# Tuning a minibinder against HlyU

The target is the transcriptional activator HlyU from Hyphomicrobiales.

Target sequence: MGLGKIISGLFGGSGGASGSDAGPGSGISVEHKGFTIRPTPRQADGQWQVVGVISREIDGELREETFIRADKCASADEAVEMTLRKGRQIIDEQGMRLFSK

Starting binder: SKSFYELVKELLEKVAKQYDIYISNGQKEKARQYVIKELQNFLNENKEYAGKYYLYDAVKDAAVFLENKEFEPFEILVSSYLRIL

Every structure and change in binding described here is predicted by computation rather than measured.

## Round 1: V15→L

Binder V15, in helix 1, has no steady target contact. Is V15→L a help, a hindrance, or neither?

Result: Neither, really, for predicted binding, so the parent stays. L15 finds no steady partner either, although binder L12 now rests against target I7.

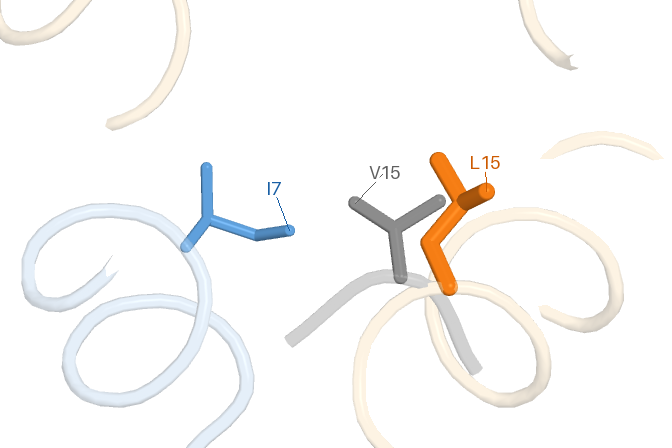
V15→L and target I7, with the old side chain gray, the new one orange and the target blue. Throughout, dashed lines are the polar contacts of just the one model drawn; some don't hold up in repeat predictions, and the text doesn't count them.

## Round 2: I76→E

In helix 4, binder I76 lies against target I68. Is I76→E harmful or helpful?

Result: Very harmful, the prediction says, and the parent stays. No reliable bound arrangement emerges, probably because a charged carboxylate is costly to bury against a hydrophobic side chain.

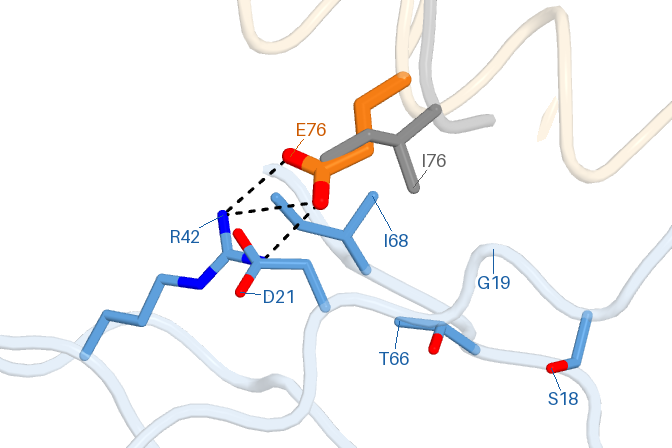
I76→E with target residues including R42, T66 and I68.

## Round 3: L82→A

Binder L82, also in helix 4, has no lasting target contact. Does L82→A make the binder stickier?

Result: No, it is predicted to be about equally sticky, and the parent stays. The binder shifts and A82 meets target L10, to no evident benefit.

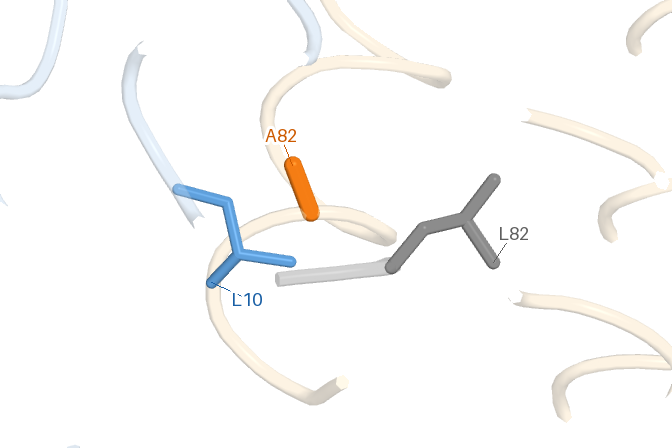
L82→A with target L10.

## Round 4: P73→Y + V78→W

In binder helix 4, P73 sits against target I68, while V78 grazes target I6. Does P73→Y + V78→W improve recognition of the target?

Result: No, predicted recognition worsens, and both are dropped. Y73 contacts target Q49 and I68, and W78 reaches target L3, but the binder shifts and its Y5 loses a hydrogen bond to target Q94. Either large ring may be displacing it.

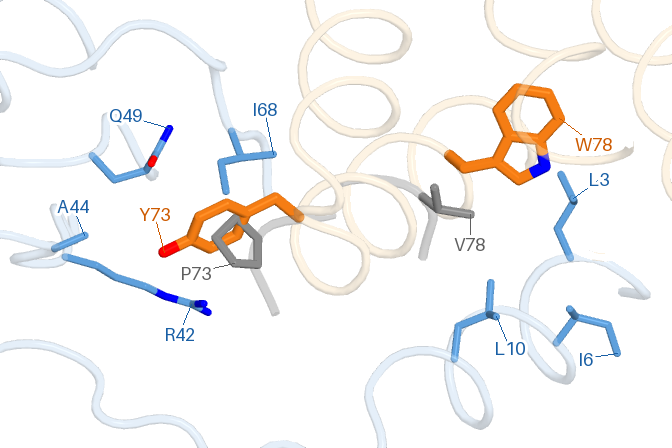
P73→Y + V78→W with target residues including L3, I6, Q49 and I68.

## Round 5: Y54→D + Y81→S

Binder Y54, in helix 3, makes a backbone hydrogen bond to target E93; Y81, in helix 4, has no steady partner. What is the verdict on Y54→D + Y81→S: help, hindrance, or neither?

Result: A help to predicted binding, and this becomes the parent. D54 keeps the backbone bond, forms salt bridges with target R69 and K86, and touches target Q89 and I90. S81 hydrogen-bonds to target R69, and binder D57 pairs with target K86.

Matching those positive charges plausibly outweighs the costs: D54 lies near the acidic E93, and binder Y5 and D61 lose their respective bond to target Q94 and bridge to target R69. This round cannot separate the two replacements.

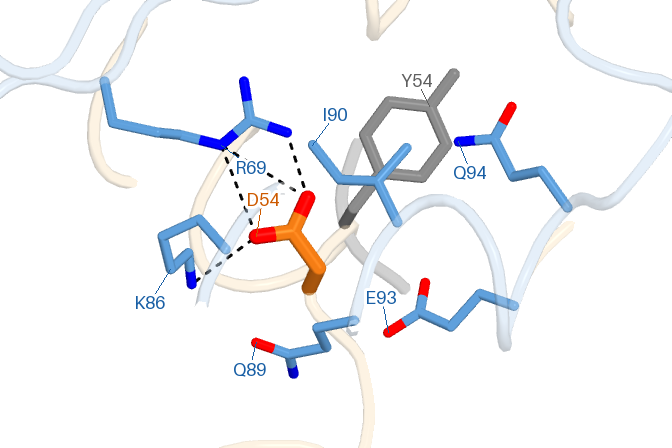
Y54→D with target residues including R69, K86 and E93.

## Round 6: F65→M + S79→A

Binder F65, in helix 3, covers target I68, R69 and A70; S79, in helix 4, brushes target E65. Is F65→M + S79→A harmful or helpful?

Result: Harmful, apparently, in the model, so neither is kept. The binder shifts, M65 misses I68, and binder S80 loses its hydrogen bond to the target T66 backbone. Binder A79 and L77 pick up target I7 and I68, respectively. Either replacement could be responsible.

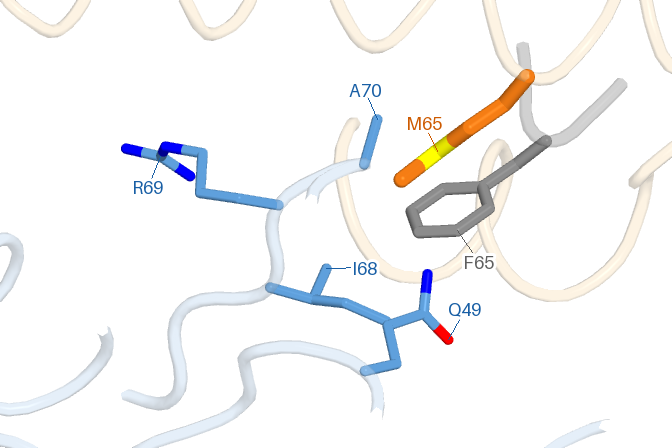
F65→M with target Q49, I68, R69 and A70.

## Round 7: Y5→R

In the parent, Y5 of helix 1 hydrogen-bonds to target E93. Does Y5→R make the binder stickier?

Result: Yes, it is predicted to be stickier and becomes the parent. The binder shifts, and R5 hydrogen-bonds to target Q94 and lies along target R97. Arginine's reach and hydrogen-bond donors may outweigh having two positive charges close together.

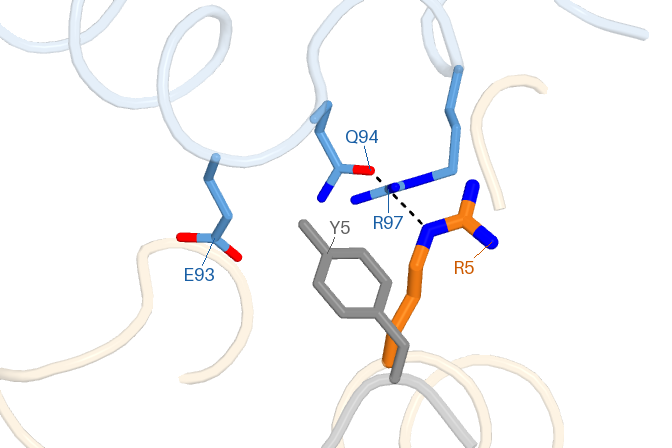
Y5→R with target E93, Q94 and R97.

## Round 8: E72→P + L77→F

In binder helix 4, E72 forms a salt bridge with target R42, and L77 skims target I68 and R69. Does E72→P + L77→F improve recognition?

Result: No, predicted recognition worsens sharply, and the parent stays. The binder cannot be placed with confidence. Proline removes the charge and may disturb the helix, while phenylalanine may crowd the interface.

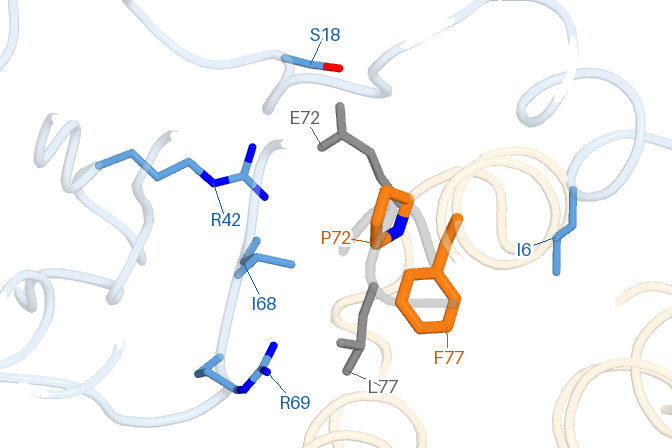
E72→P + L77→F laid onto the parent's pose, with target residues including R42, I68 and R69.

## Round 9: D20→Q + R83→K

Binder D20, in helix 1, has no steady target contact; R83, in helix 4, leans on target E65 and forms a salt bridge with it. Is D20→Q + R83→K a help, a hindrance, or neither?

Result: A predicted hindrance, so both are dropped. Q20 finds no partner, K83 touches E65 without the bridge, and binder P73 leaves target I68. Lysine may be a poor substitute for arginine's broad charged tip, though Q20 could also contribute.

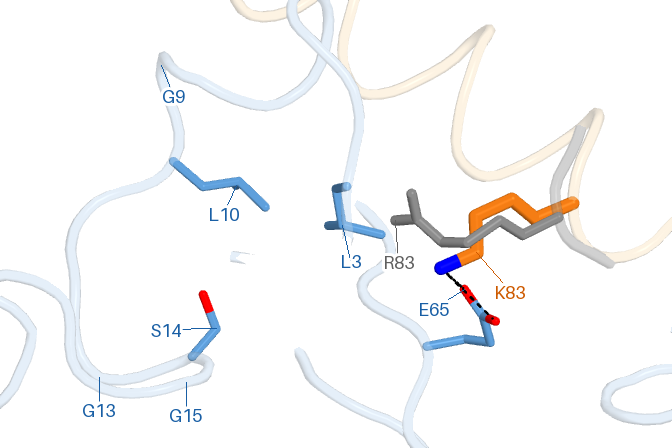
R83→K with target residues including L10 and E65.

## Round 10: F65→L

The ring of binder F65 spans target I68, R69 and A70. Is F65→L harmful or helpful?

Result: Neither, by prediction, and the parent stays. L65 holds only A70, suggesting that the ring's other contacts are dispensable and that losing I68 does not by itself explain round 6.

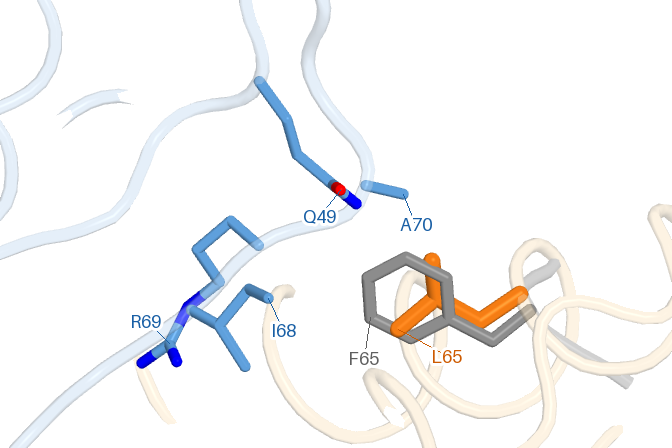
F65→L with target Q49, I68, R69 and A70.

## Round 11: F65→Y

This replacement adds a hydroxyl to the same binder ring over target I68, R69 and A70. Does F65→Y make the binder stickier?

Result: No, it is predicted to be far less sticky and is discarded. Y65 touches I68 and A70 and hydrogen-bonds to the R69 and A70 backbone. However, binder D54 loses its bridge to target K86 and nears target E93, while binder P73 leaves I68. Accommodating the hydroxyl seems to cost more than it returns.

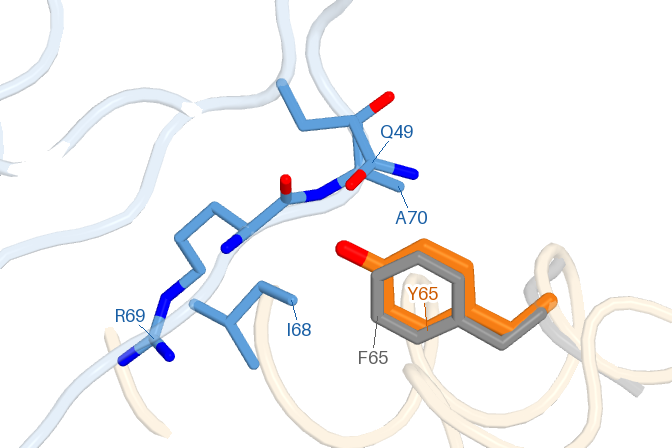
F65→Y with target Q49, I68, R69 and A70.

## Round 12: P73→E

Binder P73 rests on target I68. Does P73→E improve recognition?

Result: No, modelled recognition worsens, and the parent stays. E73 keeps I68 and bridges to target R42, and binder Y19 gains target L10. But the binder shifts, loosening its F65 from target R69 and its R83 from target E65. As round 4 also hints, compact proline may seat this helix better.

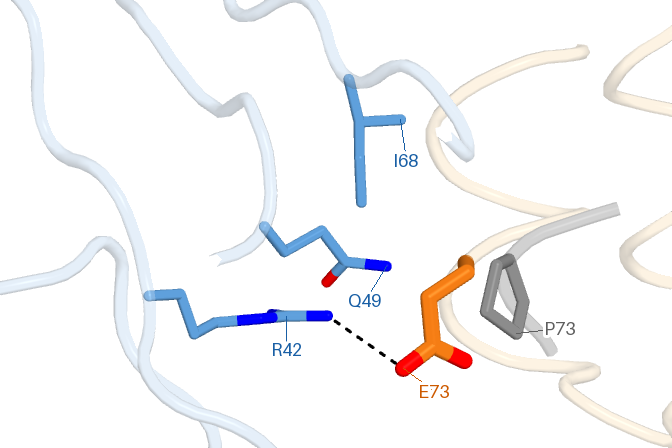
P73→E with target R42, Q49 and I68.

## Round 13: I84→W

Binder I84, in helix 4, nestles among target E65, Q94 and L98. What is the verdict on I84→W: help, hindrance, or neither?

Result: A hindrance to computed binding, so it is not kept. W84 hydrogen-bonds to E65 and touches target I90, Q94 and L98. The binder moves, with its F65 and R83 losing packing against target I68 and E65, so the ring is perhaps too bulky.

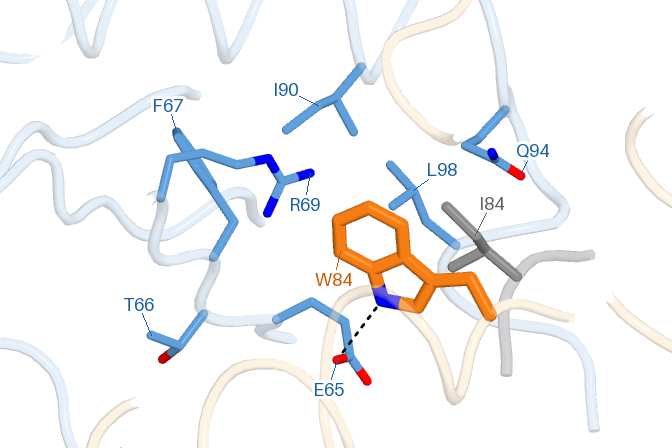
I84→W with target residues including E65, I90, Q94 and L98.

## Round 14: L55→F

Binder L55, in helix 3, makes a backbone hydrogen bond to target E93. Is L55→F harmful or helpful?

Result: Very harmful in the model, and the parent stays. F55 keeps the bond and adds contact with target Q94, but the binder shifts, pulling its R5 off target R97 and its F65 off target I68. The larger side chain may act as a wedge.

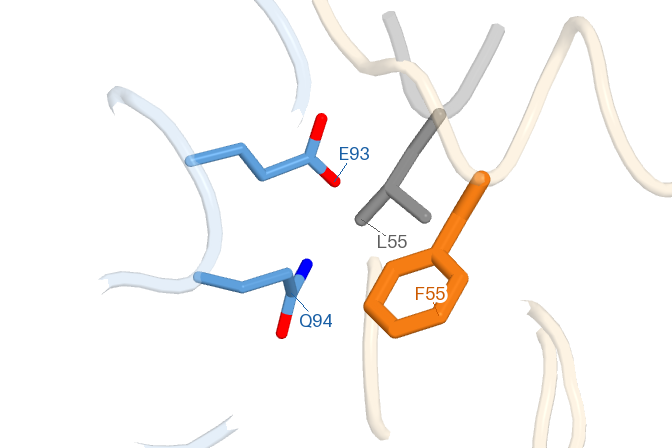
L55→F with target E93 and Q94.

## Round 15: E72→A

Binder E72 pairs its negative charge with target R42. Does E72→A make the binder stickier?

Result: No, it is predicted to be less sticky, so E72 stays. A72 has no steady partner, and binder S80 loses its bond to the target T66 backbone. The missing salt bridge is the likeliest cause.

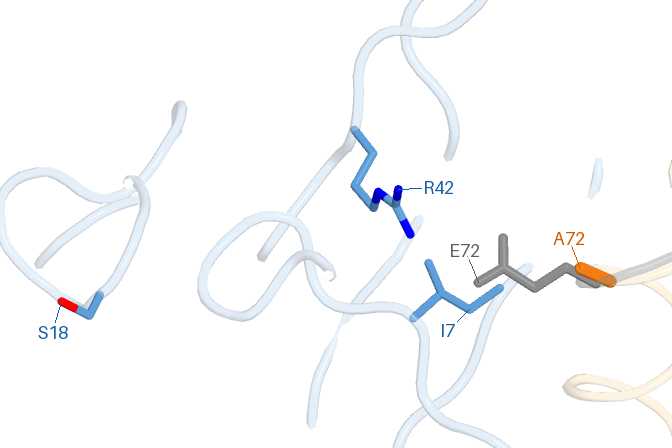
E72→A with target I7, S18 and R42.

## Round 16: E75→W + R83→K

In binder helix 4, E75 grazes target I6, and R83 bridges to target E65. Does E75→W + R83→K improve recognition?

Result: No, predicted recognition is far worse, and both are dropped. W75 meets target I7, and K83 keeps both packing and bridge this time, while binder S80 loses its bond to target T66. These contacts do not readily explain so large a decline.

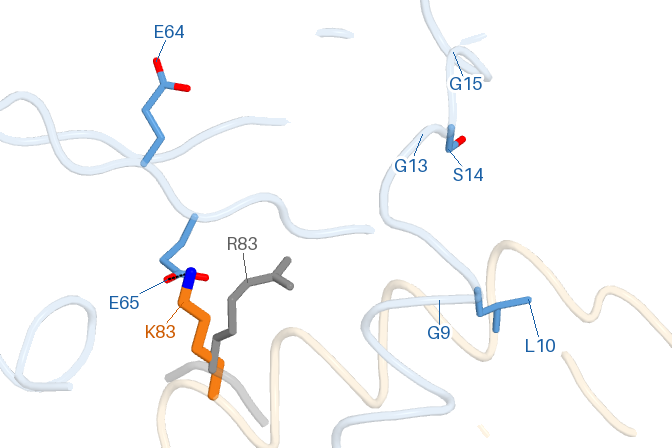
R83→K with target residues including E64 and E65.

## Round 17: R83→F

Binder R83 offers target E65 both packing and an opposite charge. Is R83→F a help, a hindrance, or neither?

Result: A major predicted hindrance, so the parent stays. F83 still touches E65 but cannot form a salt bridge, and binder I84 loses target Q94. A nonpolar ring probably suits this acidic neighbor poorly.

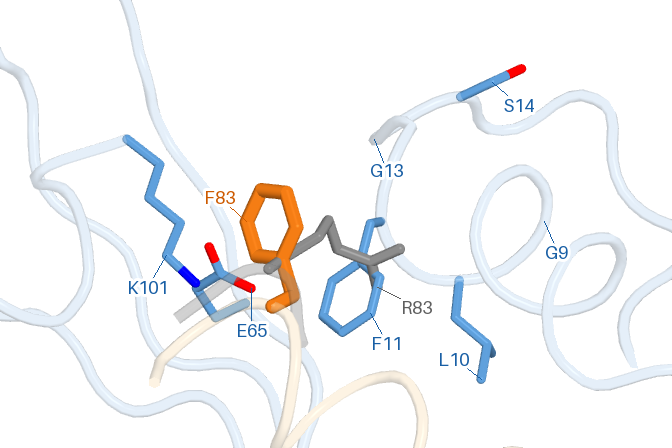
R83→F with target residues including F11, E65 and K101.

## Round 18: S81→Y

In the current parent, S81 of helix 4 has no steady target contact. Is S81→Y, which restores the starting residue, harmful or helpful?

Result: Helpful, the prediction says, and it is kept. Y81 only brushes target R69, I90 and Q94, so its effect may be indirect. Binder D61 regains its bridge to target R69, and binder E70 and S80 hydrogen-bond to target Q49 and E65, respectively. Binder D57 loses its bridge to target K86, and R83 its packing against target E65. This reversal suggests that D54 drove the gain in round 5.

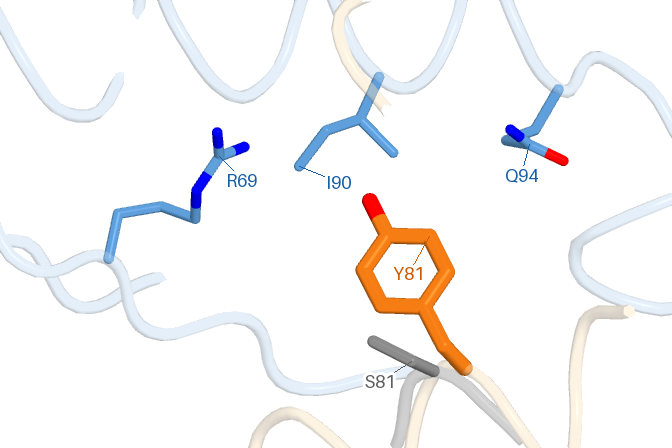
S81→Y with target R69, I90 and Q94.

## What HlyU wants from a binder

The best design comes from round 18. It differs from the start by Y5→R + Y54→D and is predicted to bind far better, with a confidently modelled interface.

Final binder: SKSFRELVKELLEKVAKQYDIYISNGQKEKARQYVIKELQNFLNENKEYAGKYDLYDAVKDAAVFLENKEFEPFEILVSSYLRIL

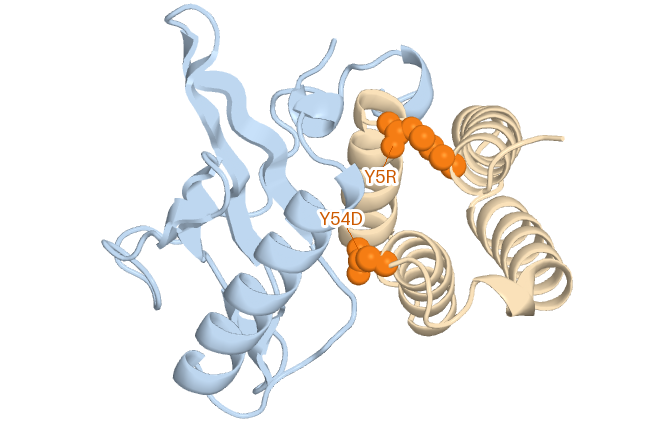
The final complex, with the target pale blue, the binder pale orange and side chains that differ from the start as orange spheres.

The predictions favor acidic binder residues facing the target's positive charges: D54 against R69 and K86, D61 against R69, E70 against K72, and E72 against R42. They also favor arginine at binder position 83, opposite target E65, and at position 5, beside target Q94, along with tyrosine over serine at 81.

The favored packing is nonpolar and closely fitted. Binder V64, F65, P73 and I76 cover the target's I68 to A70 stretch, while binder I84 reaches target L98. Position 65 accepts phenylalanine or leucine.

The predictions argue against an acid at binder position 73 or 76, tyrosine at 65, larger aromatic side chains at 55 or 84, and removing the charge at 72 or 83. Several of these add local contacts while disturbing others, so a replacement is best judged across the whole interface.